# Fitting a nanobody to an ArnR1-like winged helix domain

The surface this nanobody covers is made of short helical stretches and neighboring loops, where hydrophobic side chains lie among charged ones. It belongs to an ArnR1-like winged helix-turn-helix domain-containing protein from Myxococcota.

The target sequence, which may be one domain of that protein: MNGFADTQALPLLRLIVELRDADIPSNAVYLAAVSEYDHDAIDACLALLEAEQLICWSARGEQWTPTLRGLAIALNLPSFELGKPSFASSSSVKVA

The starting nanobody (VHH) sequence: QVQLVESGGGLVQAEGSLRLSCLVSGDVDYILNAGWYRQAPGKQREFVARIMYFDRTAYADSVRGRFTISKDNSKKTLYLQMGSLQPEDTAVYYCRLNSVDEYWGQGTQVTVSS

Predicted structure:
């Protein structure tokens, strides 16, 4: 998880869980629209989250879904906030 | 193809009220991240209000308590209720939708006379 310290990946993981709870598909387009991250940042964050097995792609739903581990991590994160860099500055959200 | 059309602008006296509407047409399933911006003559376009999924809202400090943003997903319409209007609120108001791409309306003029 050390690669998460200076990225938007953990806020994006939290957003994926929030959109799922709202029954809104967590595809790259909707994630970019809500977060206002540029598409390259979205792609990089998704690749990192997938590589760490926190999310997986649902071909049937055409969306990203949290794994059980990803959900457990996300439940300890603050709600997604537009324009707040707080996750990047917080050591309390690192996962071993 | 997505289009945004603002309406509801006009001339109003100070302390008056207006309601702006922004109709979203085209292939948009959800209003996820949308808002209002304004531009007064000779000034940069500035943020006014934003609404996100679950109806989370944010406002510029200058309009907090006087303006209310809302949406109606069934009508694909974004609203801005403006109360206690002051001459400083005079501007062209633009709606913005962040969806597949960023979309802007053509703007509606609001003029507040003293």
């Amino acid at each position: 998880m050390n690669g998460f310290a200076d990225t938007q990946a953990l806020p994006l993981l939290r957003l994926i869980v929030e959109l799922r709870d709202a029954d809104i598909p967590s595809n790259a387009v909707y994630l970019a629209a809500v977060s206002e991250y540029d598409h390259d940042a979205i792609d990089a964050c998704l690749a990192l989250l997938e590589a760490e097995q926190l999310i997986c792609w649902s071909a049937r739903g055409e969306q990203w879904t949290p794994t059980l581990r990803g959900l457990a991590i996300a439940l300890n994160l603050p709600s997604f906030e537009l324009g707040k860099p707080s996750f990047a500055s917080s050591s309390s959200v690192k996962v071993a | 193809q997505v289009q945004l059309v603002e309406s509801g602008g006009g001339l109003v006296q100070a302390e008056g009220s207006l309601r702006l509407s922004c109709l979203v047409s085209g292939d948009v399933d959800y209003i996820l991240n949308a808002g209002w911006y304004r531009q007064a003559p000779g000034k940069q376009r500035e943020f006014v209000a934003r609404i996100m999924y679950f109806d989370r809202t944010a406002y510029a400090d200058s309009v907090r308590g006087r303006f209310t943003i809302s949406k109606d997903n069934s009508k694909k319409t974004l609203y801005l209720q403006m109360g206690s209007l002051q001459p400083e609120d005079t501007a062209v108001y633009y709606c913005r939708l962040n969806s597949v791409d960023e979309y802007w309306g053509q703007g509606t003029q609001v003029t507040v006379s003293s």

All structures and outcomes here are computed, and none has been tested by experiment. Residues are numbered sequentially along each chain, without an antibody numbering scheme. Substitutions are always in the binder, and each candidate is compared with the template, the best design so far.

## The binder's CDR1 and CDR2 loops

What does Y30D do in CDR1? The calculation disfavors it, and the starting design stays as the template. An aromatic ring gives way to a short acid, but neither design can be placed reliably on the target, so contacts offer no explanation.

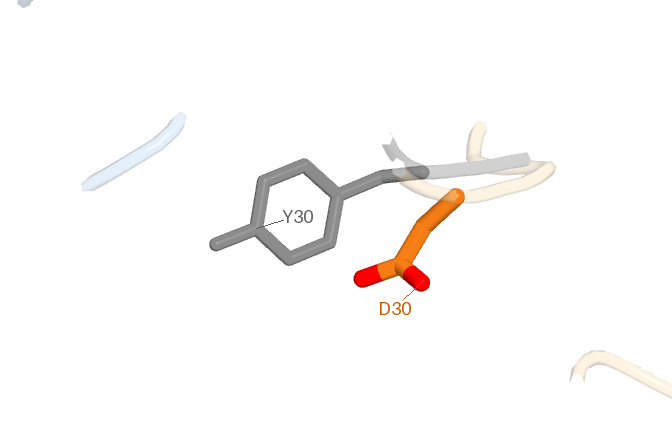
Y30D, with the old binder laid onto the new pose, the old side chain gray and the new one orange; target residues, blue in close-ups, are too distant to be drawn here. Here and below, any dashes link polar atoms that lie close in one sampled model; the text follows the consensus of the predictions, so the two can differ.

How does R56N fare in CDR2? It is also disfavored. A long, positive side chain becomes short and neutral, but the binder's placement remains too uncertain to identify any lost interaction.

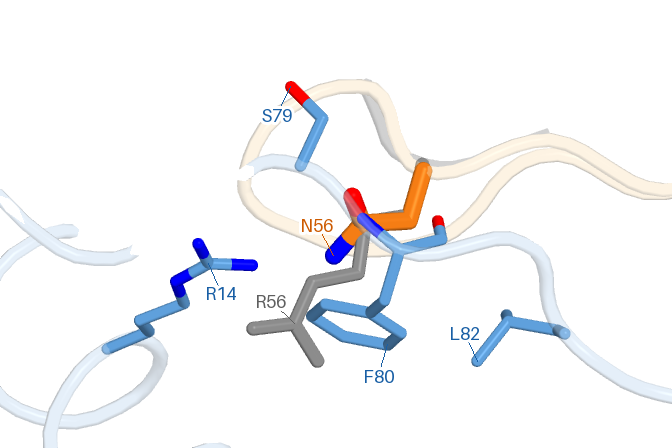
R56N, with the old binder laid onto the new pose, beside target Arg14, Ser79, Phe80 and Leu82.

What about F54L, in the same loop? The calculation is about indifferent, and the template keeps Phe54. The substitution preserves hydrophobic character, though there is still no dependable complex in which to examine it.

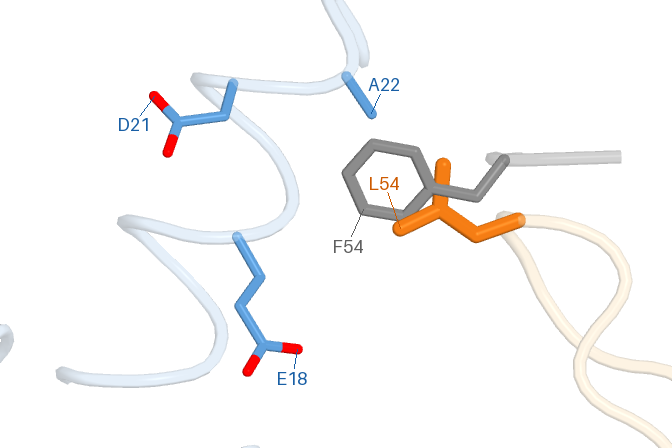
F54L beside target Glu18, Asp21 and Ala22.

What happens with M52N, also in CDR2? It is favored by the calculation and becomes the template. The binder now has an interpretable placement, with its Asn52 against target Val34 and Leu82. Since these neighbors are hydrophobic, the gain may come from asparagine's shorter reach or its influence on loop shape.

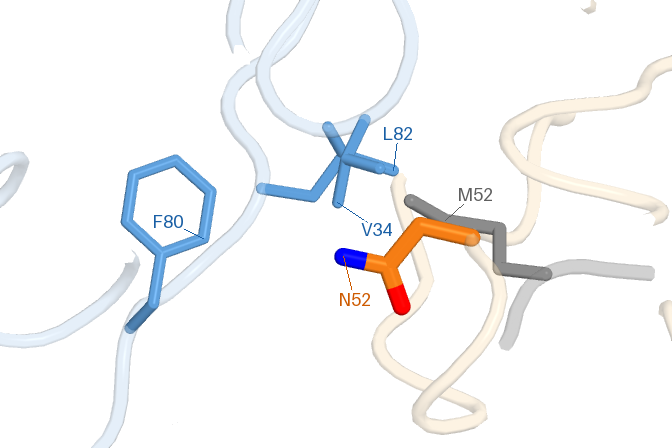
M52N among target Val34, Phe80 and Leu82.

## The target's Val29–Ser35 helix and Leu82 loop

How does A58I+Y59E+S99Y compare? This candidate is disfavored. In CDR2, Ile58 presses against target Leu82, Gly83 and Lys84, which alanine only grazes, while binder position 59 stays at the fringe of target Lys84. In CDR3, Ser99's faint contact with target Ala33 gives way to Tyr99 packing and hydrogen bonding with target Tyr30. Elsewhere, binder Val100 reaches target Val29, but binder Phe54 loses target Val34. Added contact does not ensure improvement, and no single substitution can be blamed.

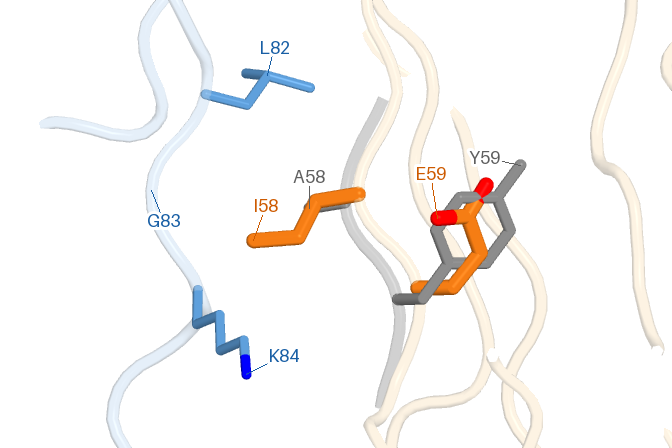
A58I and Y59E beside target Leu82, Gly83 and Lys84.

What does V100P do in CDR3? The calculation favors it, and Pro100 joins Asn52 in the template. Valine rests on target Tyr30, whereas proline covers target Val29 as well. Its ring restricts the backbone and may hold CDR3 in a shape that suits this hydrophobic patch. Binder Phe54 loses target Leu15, but binder Arg64 is no longer close to target Lys84, which may ease repulsion between their positive charges.

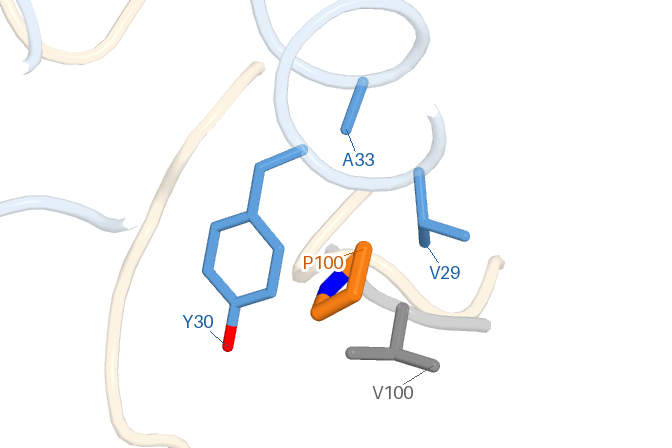
V100P beside target Val29, Tyr30 and Ala33.

And P100F at the same position? It is strongly disfavored. Phenylalanine still meets target Val29 and Tyr30, while binder Asn33 gains a hydrogen bond to target Glu36 and binder Arg50 reaches target Lys84. These contacts do not explain the drop, which may reflect the loss of proline's backbone restraint.

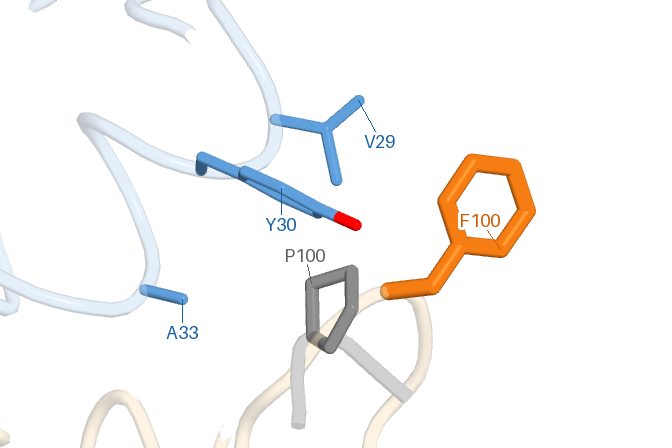
P100F against target Val29, Tyr30 and Ala33.

What comes of D29P+Y30V+N33L in CDR1? The combination is disfavored. Binder position 29 has no lasting contact in either form, but Val30 loses the tyrosine's packing against target Ile24, Pro25 and Tyr30. Binder Leu33 stays beside target Glu36 and reaches Leu82, giving up asparagine's hydrogen bonds to the backbone of target Ala33 and Val34. Binder Asn98 picks up a bond to that Ala33 backbone. The missing aromatic ring is a plausible cost, though this candidate does not isolate it.

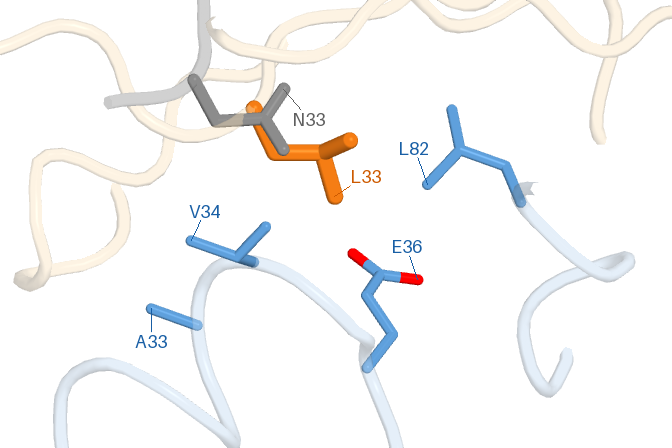
N33L with target Ala33, Val34, Glu36 and Leu82.

How does CDR2 respond to A58P? The calculation disfavors it by a wide margin. Proline touches target Leu82 as alanine does, and binder Asn33 gains a hydrogen bond to target Glu36. However, binder Arg56 loses its salt bridge to target Glu18. Proline lacks a backbone NH and may distort this stretch enough to displace the nearby arginine.

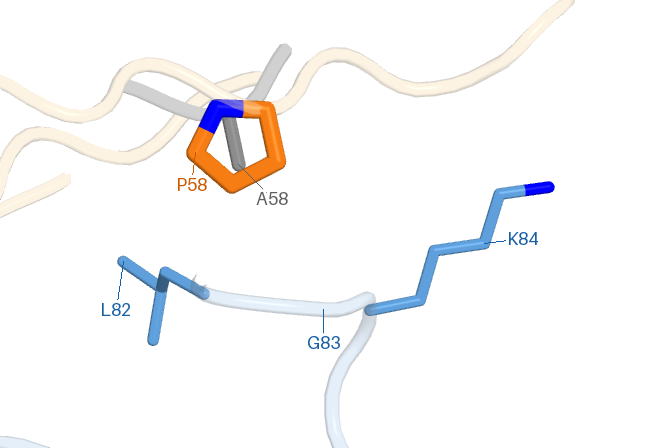
A58P beside target Leu82, Gly83 and Lys84.

What is the effect of F54I+R56V+N98V? It is heavily disfavored. Binder Ile54 retains target Glu18 but loses phenylalanine's reach to Leu19, Ala22 and Val34. Binder Val56 lies against target Phe80, Glu81 and Leu82, without arginine's salt bridge to Glu18 or hydrogen bond to the Phe80 backbone. In CDR3, Val98 still touches target Ala33 but cannot hydrogen bond to Glu36. New hydrogen bonds from binder Asn33 and Asn52 apparently fail to compensate, and the cost cannot be divided among the substitutions.

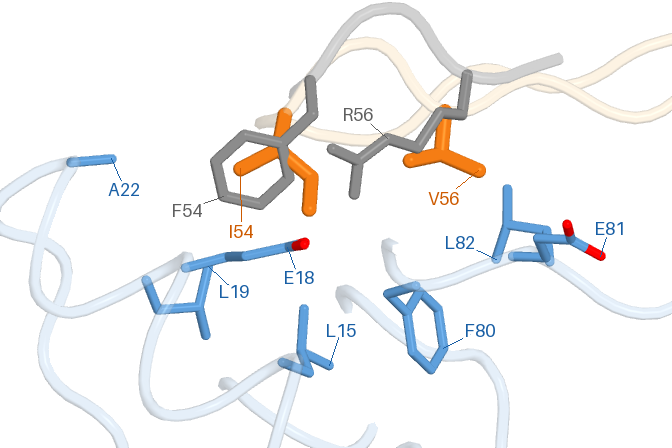
F54I and R56V with target Glu18, Leu19, Ala22, Phe80, Glu81 and Leu82.

Where does P100W stand? It is disfavored against the proline template. Tryptophan keeps the contacts with target Val29 and Tyr30, and binder Arg50 gains packing and a backbone hydrogen bond at target Lys84. Tryptophan is larger than phenylalanine yet costs less, so bulk alone seems unlikely to govern this position.

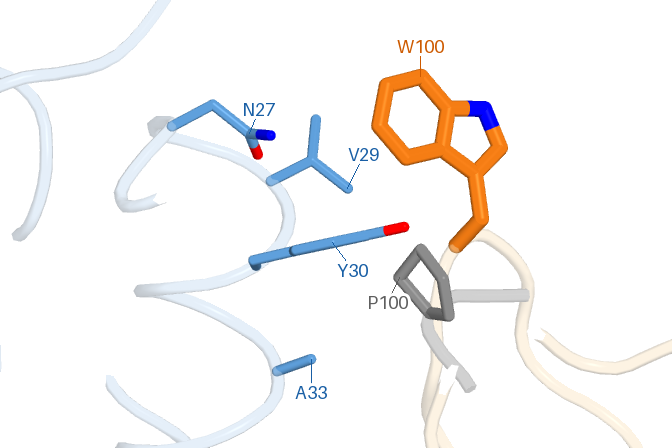
P100W beside target Asn27, Val29, Tyr30 and Ala33.

What does N52V change? The calculation disfavors it, so Asn52 stays. Valine meets the same target residues, Val34 and Leu82, but the surroundings shift. Among other changes, binder Asn33 loses its hydrogen bond to the target Val34 backbone and gains one to Glu36. With asparagine preferred over both methionine and valine, a small polar side chain may support the local geometry better than a hydrophobic one.

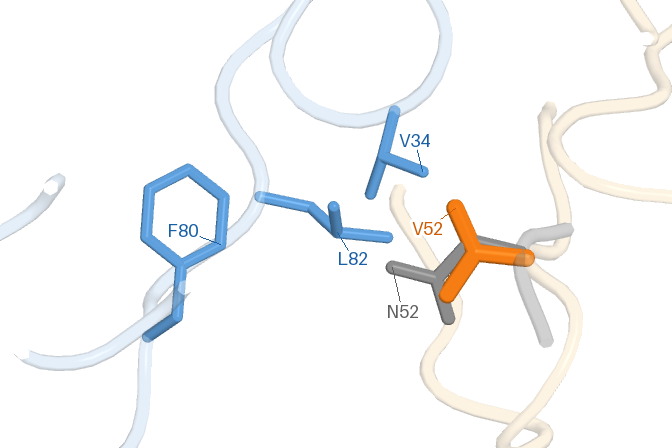
N52V among target Val34, Phe80 and Leu82.

How does P100M fare? It too is disfavored. Methionine keeps target Tyr30 but loses Val29, while binder Phe54 regains target Leu15. Proline thus comes out ahead of valine, phenylalanine, tryptophan and methionine, suggesting that its compact, constrained ring matters more than hydrophobicity alone.

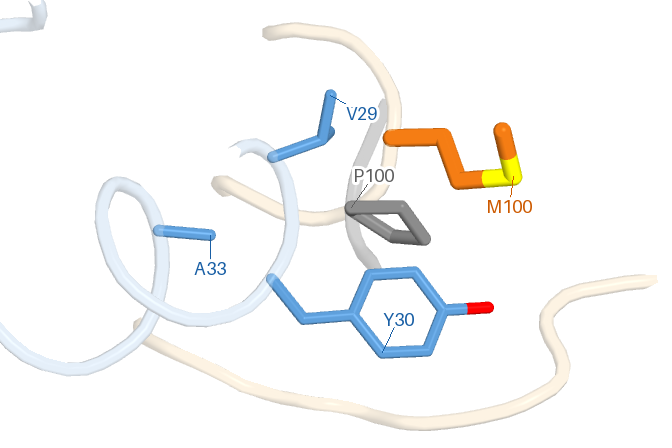
P100M near target Val29, Tyr30 and Ala33.

## Around target Ala33, Glu36 and Ile24

What follows from N33L+T57I+E102Y, with a substitution in each CDR? The calculation favors this candidate, and all three enter the template. Binder Leu33 again trades hydrogen bonds to the target backbone for contact with Leu82, while binder Asn98 gains a bond to the target Ala33 backbone. Binder Ile57, like threonine, only brushes target Leu82. Binder Tyr102 lies against target Ala33 and Val95, whereas glutamate has no consistent partner. This aromatic contact is a plausible contributor, but the gain belongs to the set.

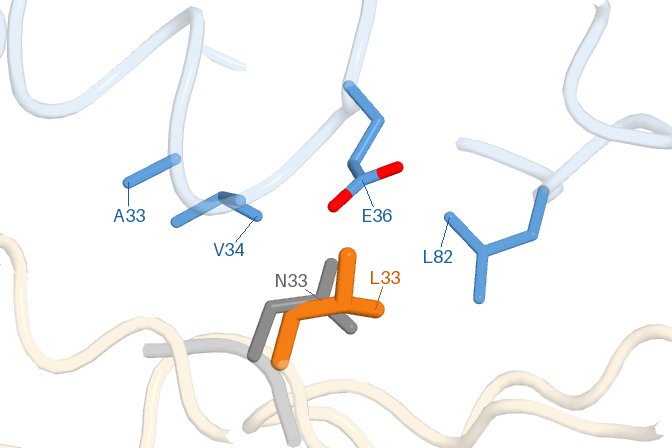
N33L beside target Ala33, Val34, Glu36 and Leu82.

What does the reversal L33N show? It is neither favored nor disfavored to any clear degree, and Leu33 stays. Asparagine gives up target Leu82, remains beside Glu36, and touches Val34 while bonding to its backbone. Elsewhere, binder Arg50 gains a hydrogen bond to the target backbone as binder Tyr30 and Arg56 lose theirs. The arrangements appear comparable, which suggests that the preceding gain owes more to T57I, E102Y or both.

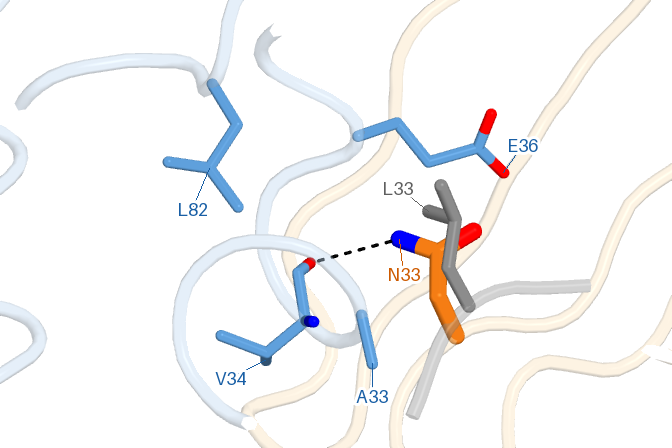
L33N beside target Ala33, Val34, Glu36 and Leu82.

How does Y53F in CDR2 compare? The calculation rates it about level with the template, which keeps Tyr53. Either ring rests against target Ile24, so the hydroxyl seems dispensable. A new contact between binder Arg45 and target Val93 brings no evident advantage.

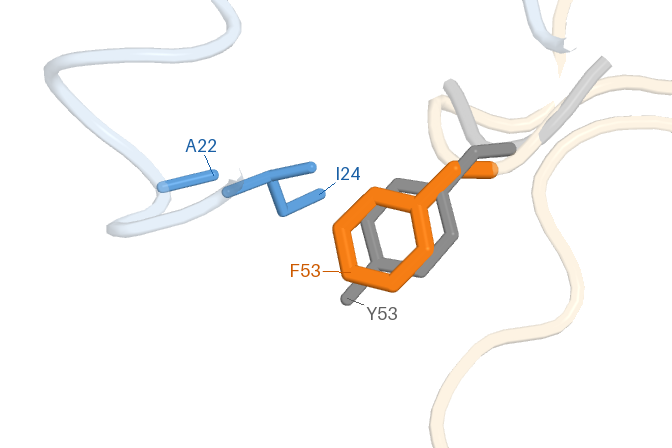
Y53F beside target Ala22 and Ile24.

What does D29L+Y30K+L33V do to CDR1? It is strongly disfavored. Binder Leu29 loses aspartate's glancing contact with target Tyr30. Binder Lys30 keeps target Ile24 but loses Pro25, Tyr30 and the hydrogen bond to the Asp23 backbone. Binder Val33 exchanges target Leu82 for Val34, and binder Tyr102 slips off target Ala33. Every candidate that replaces binder Tyr30 is disfavored, which suggests its ring matters, although the other substitutions may share the cost here.

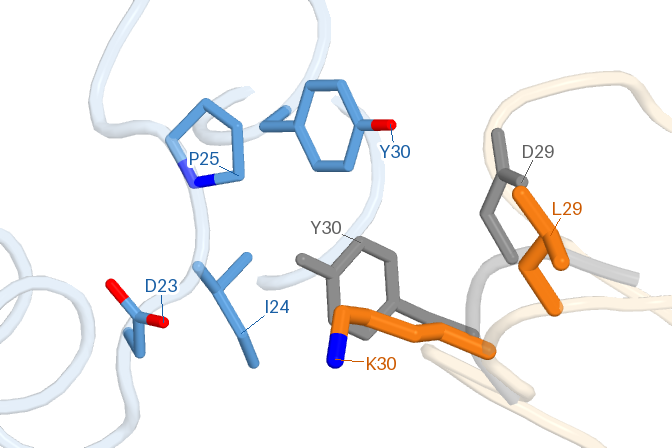
Y30K and D29L with target Asp23, Ile24, Pro25 and Tyr30.

What about N98H in CDR3? The calculation disfavors it sharply. Histidine still touches target Ala33 but lacks asparagine's hydrogen bonds to the Ala33 backbone and to Glu36. Binder Tyr30, Leu32 and Tyr102 also lose contacts, while binder Asn52 and Phe54 gain some. Since neither histidine nor the earlier valine bonds to target Glu36, the site probably depends on the geometry of the asparagine amide.

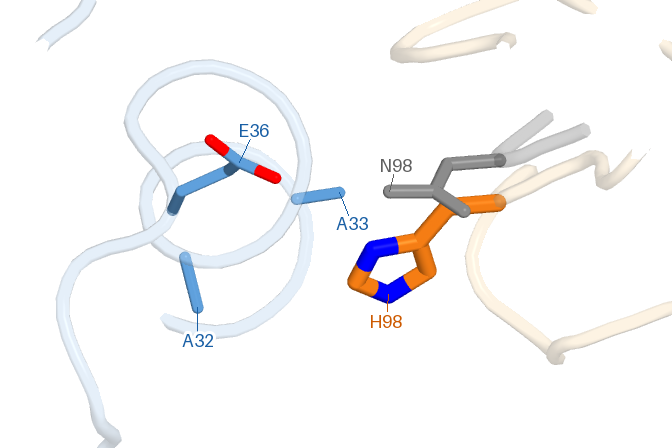
N98H beside target Ala32, Ala33 and Glu36.

How does L32I fare in CDR1? It is disfavored by a large margin. Isoleucine keeps leucine's contacts with target Ile24, Tyr30 and Val34 and adds Ala33, so lost contact is no explanation. Branching closer to the backbone may strain the loop or spoil a close fit.

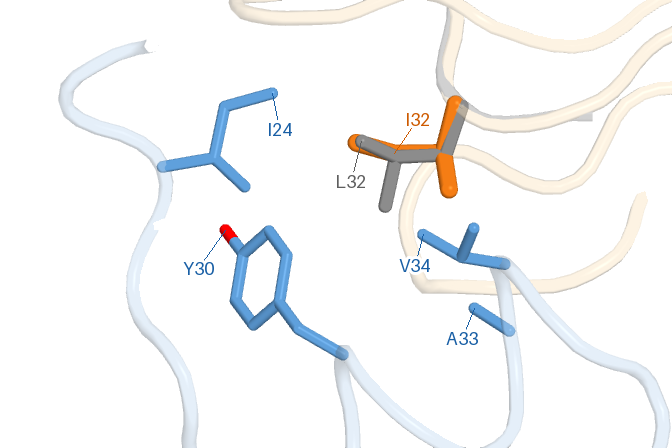
L32I among target Ile24, Tyr30, Ala33 and Val34.

## The interface as a whole

The best design overall carries N33L+M52N+T57I+V100P+E102Y. The calculation strongly favors it over the start, and its predicted interface is moderately confident.

Its sequence: QVQLVESGGGLVQAEGSLRLSCLVSGDVDYILLAGWYRQAPGKQREFVARINYFDRIAYADSVRGRFTISKDNSKKTLYLQMGSLQPEDTAVYYCRLNSPDYYWGQGTQVTVSS

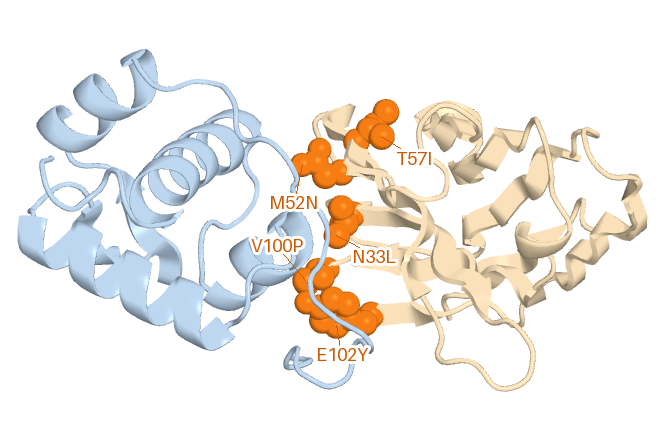
The whole final complex, with the target pale blue, the binder pale orange and the side chains that differ from the start as orange spheres.

Over target Ile24, Pro25 and Tyr30, the predictions favor broad, closely fitted nonpolar surfaces: binder Tyr30, leucine specifically at 32, and either tyrosine or phenylalanine at 53. Against target Val29 and Tyr30, they favor binder Pro100. Binder Tyr102 extends the interface to target Ala33 and Val95, though its benefit is not separated from that of Ile57.

The target's acids are best served, in these models, by polar partners. Target Glu18 pairs with binder Arg56, while binder Phe54 covers the helix alongside. Target Glu36 takes a hydrogen bond from binder Asn98 and salt bridges from binder Arg50 and Arg96, arginines that are never varied. Near target Leu82, the preferred binder residues are the small Asn52 and Ala58, with leucine or asparagine acceptable at 33.

The predictions argue against proline at binder position 58, isoleucine at 32, hydrophobic replacements at 52, and aromatic or flexible replacements at 100. They favor keeping the ring of binder Tyr30 and the polar groups of binder Arg56 and Asn98, even when a replacement brings new contacts elsewhere.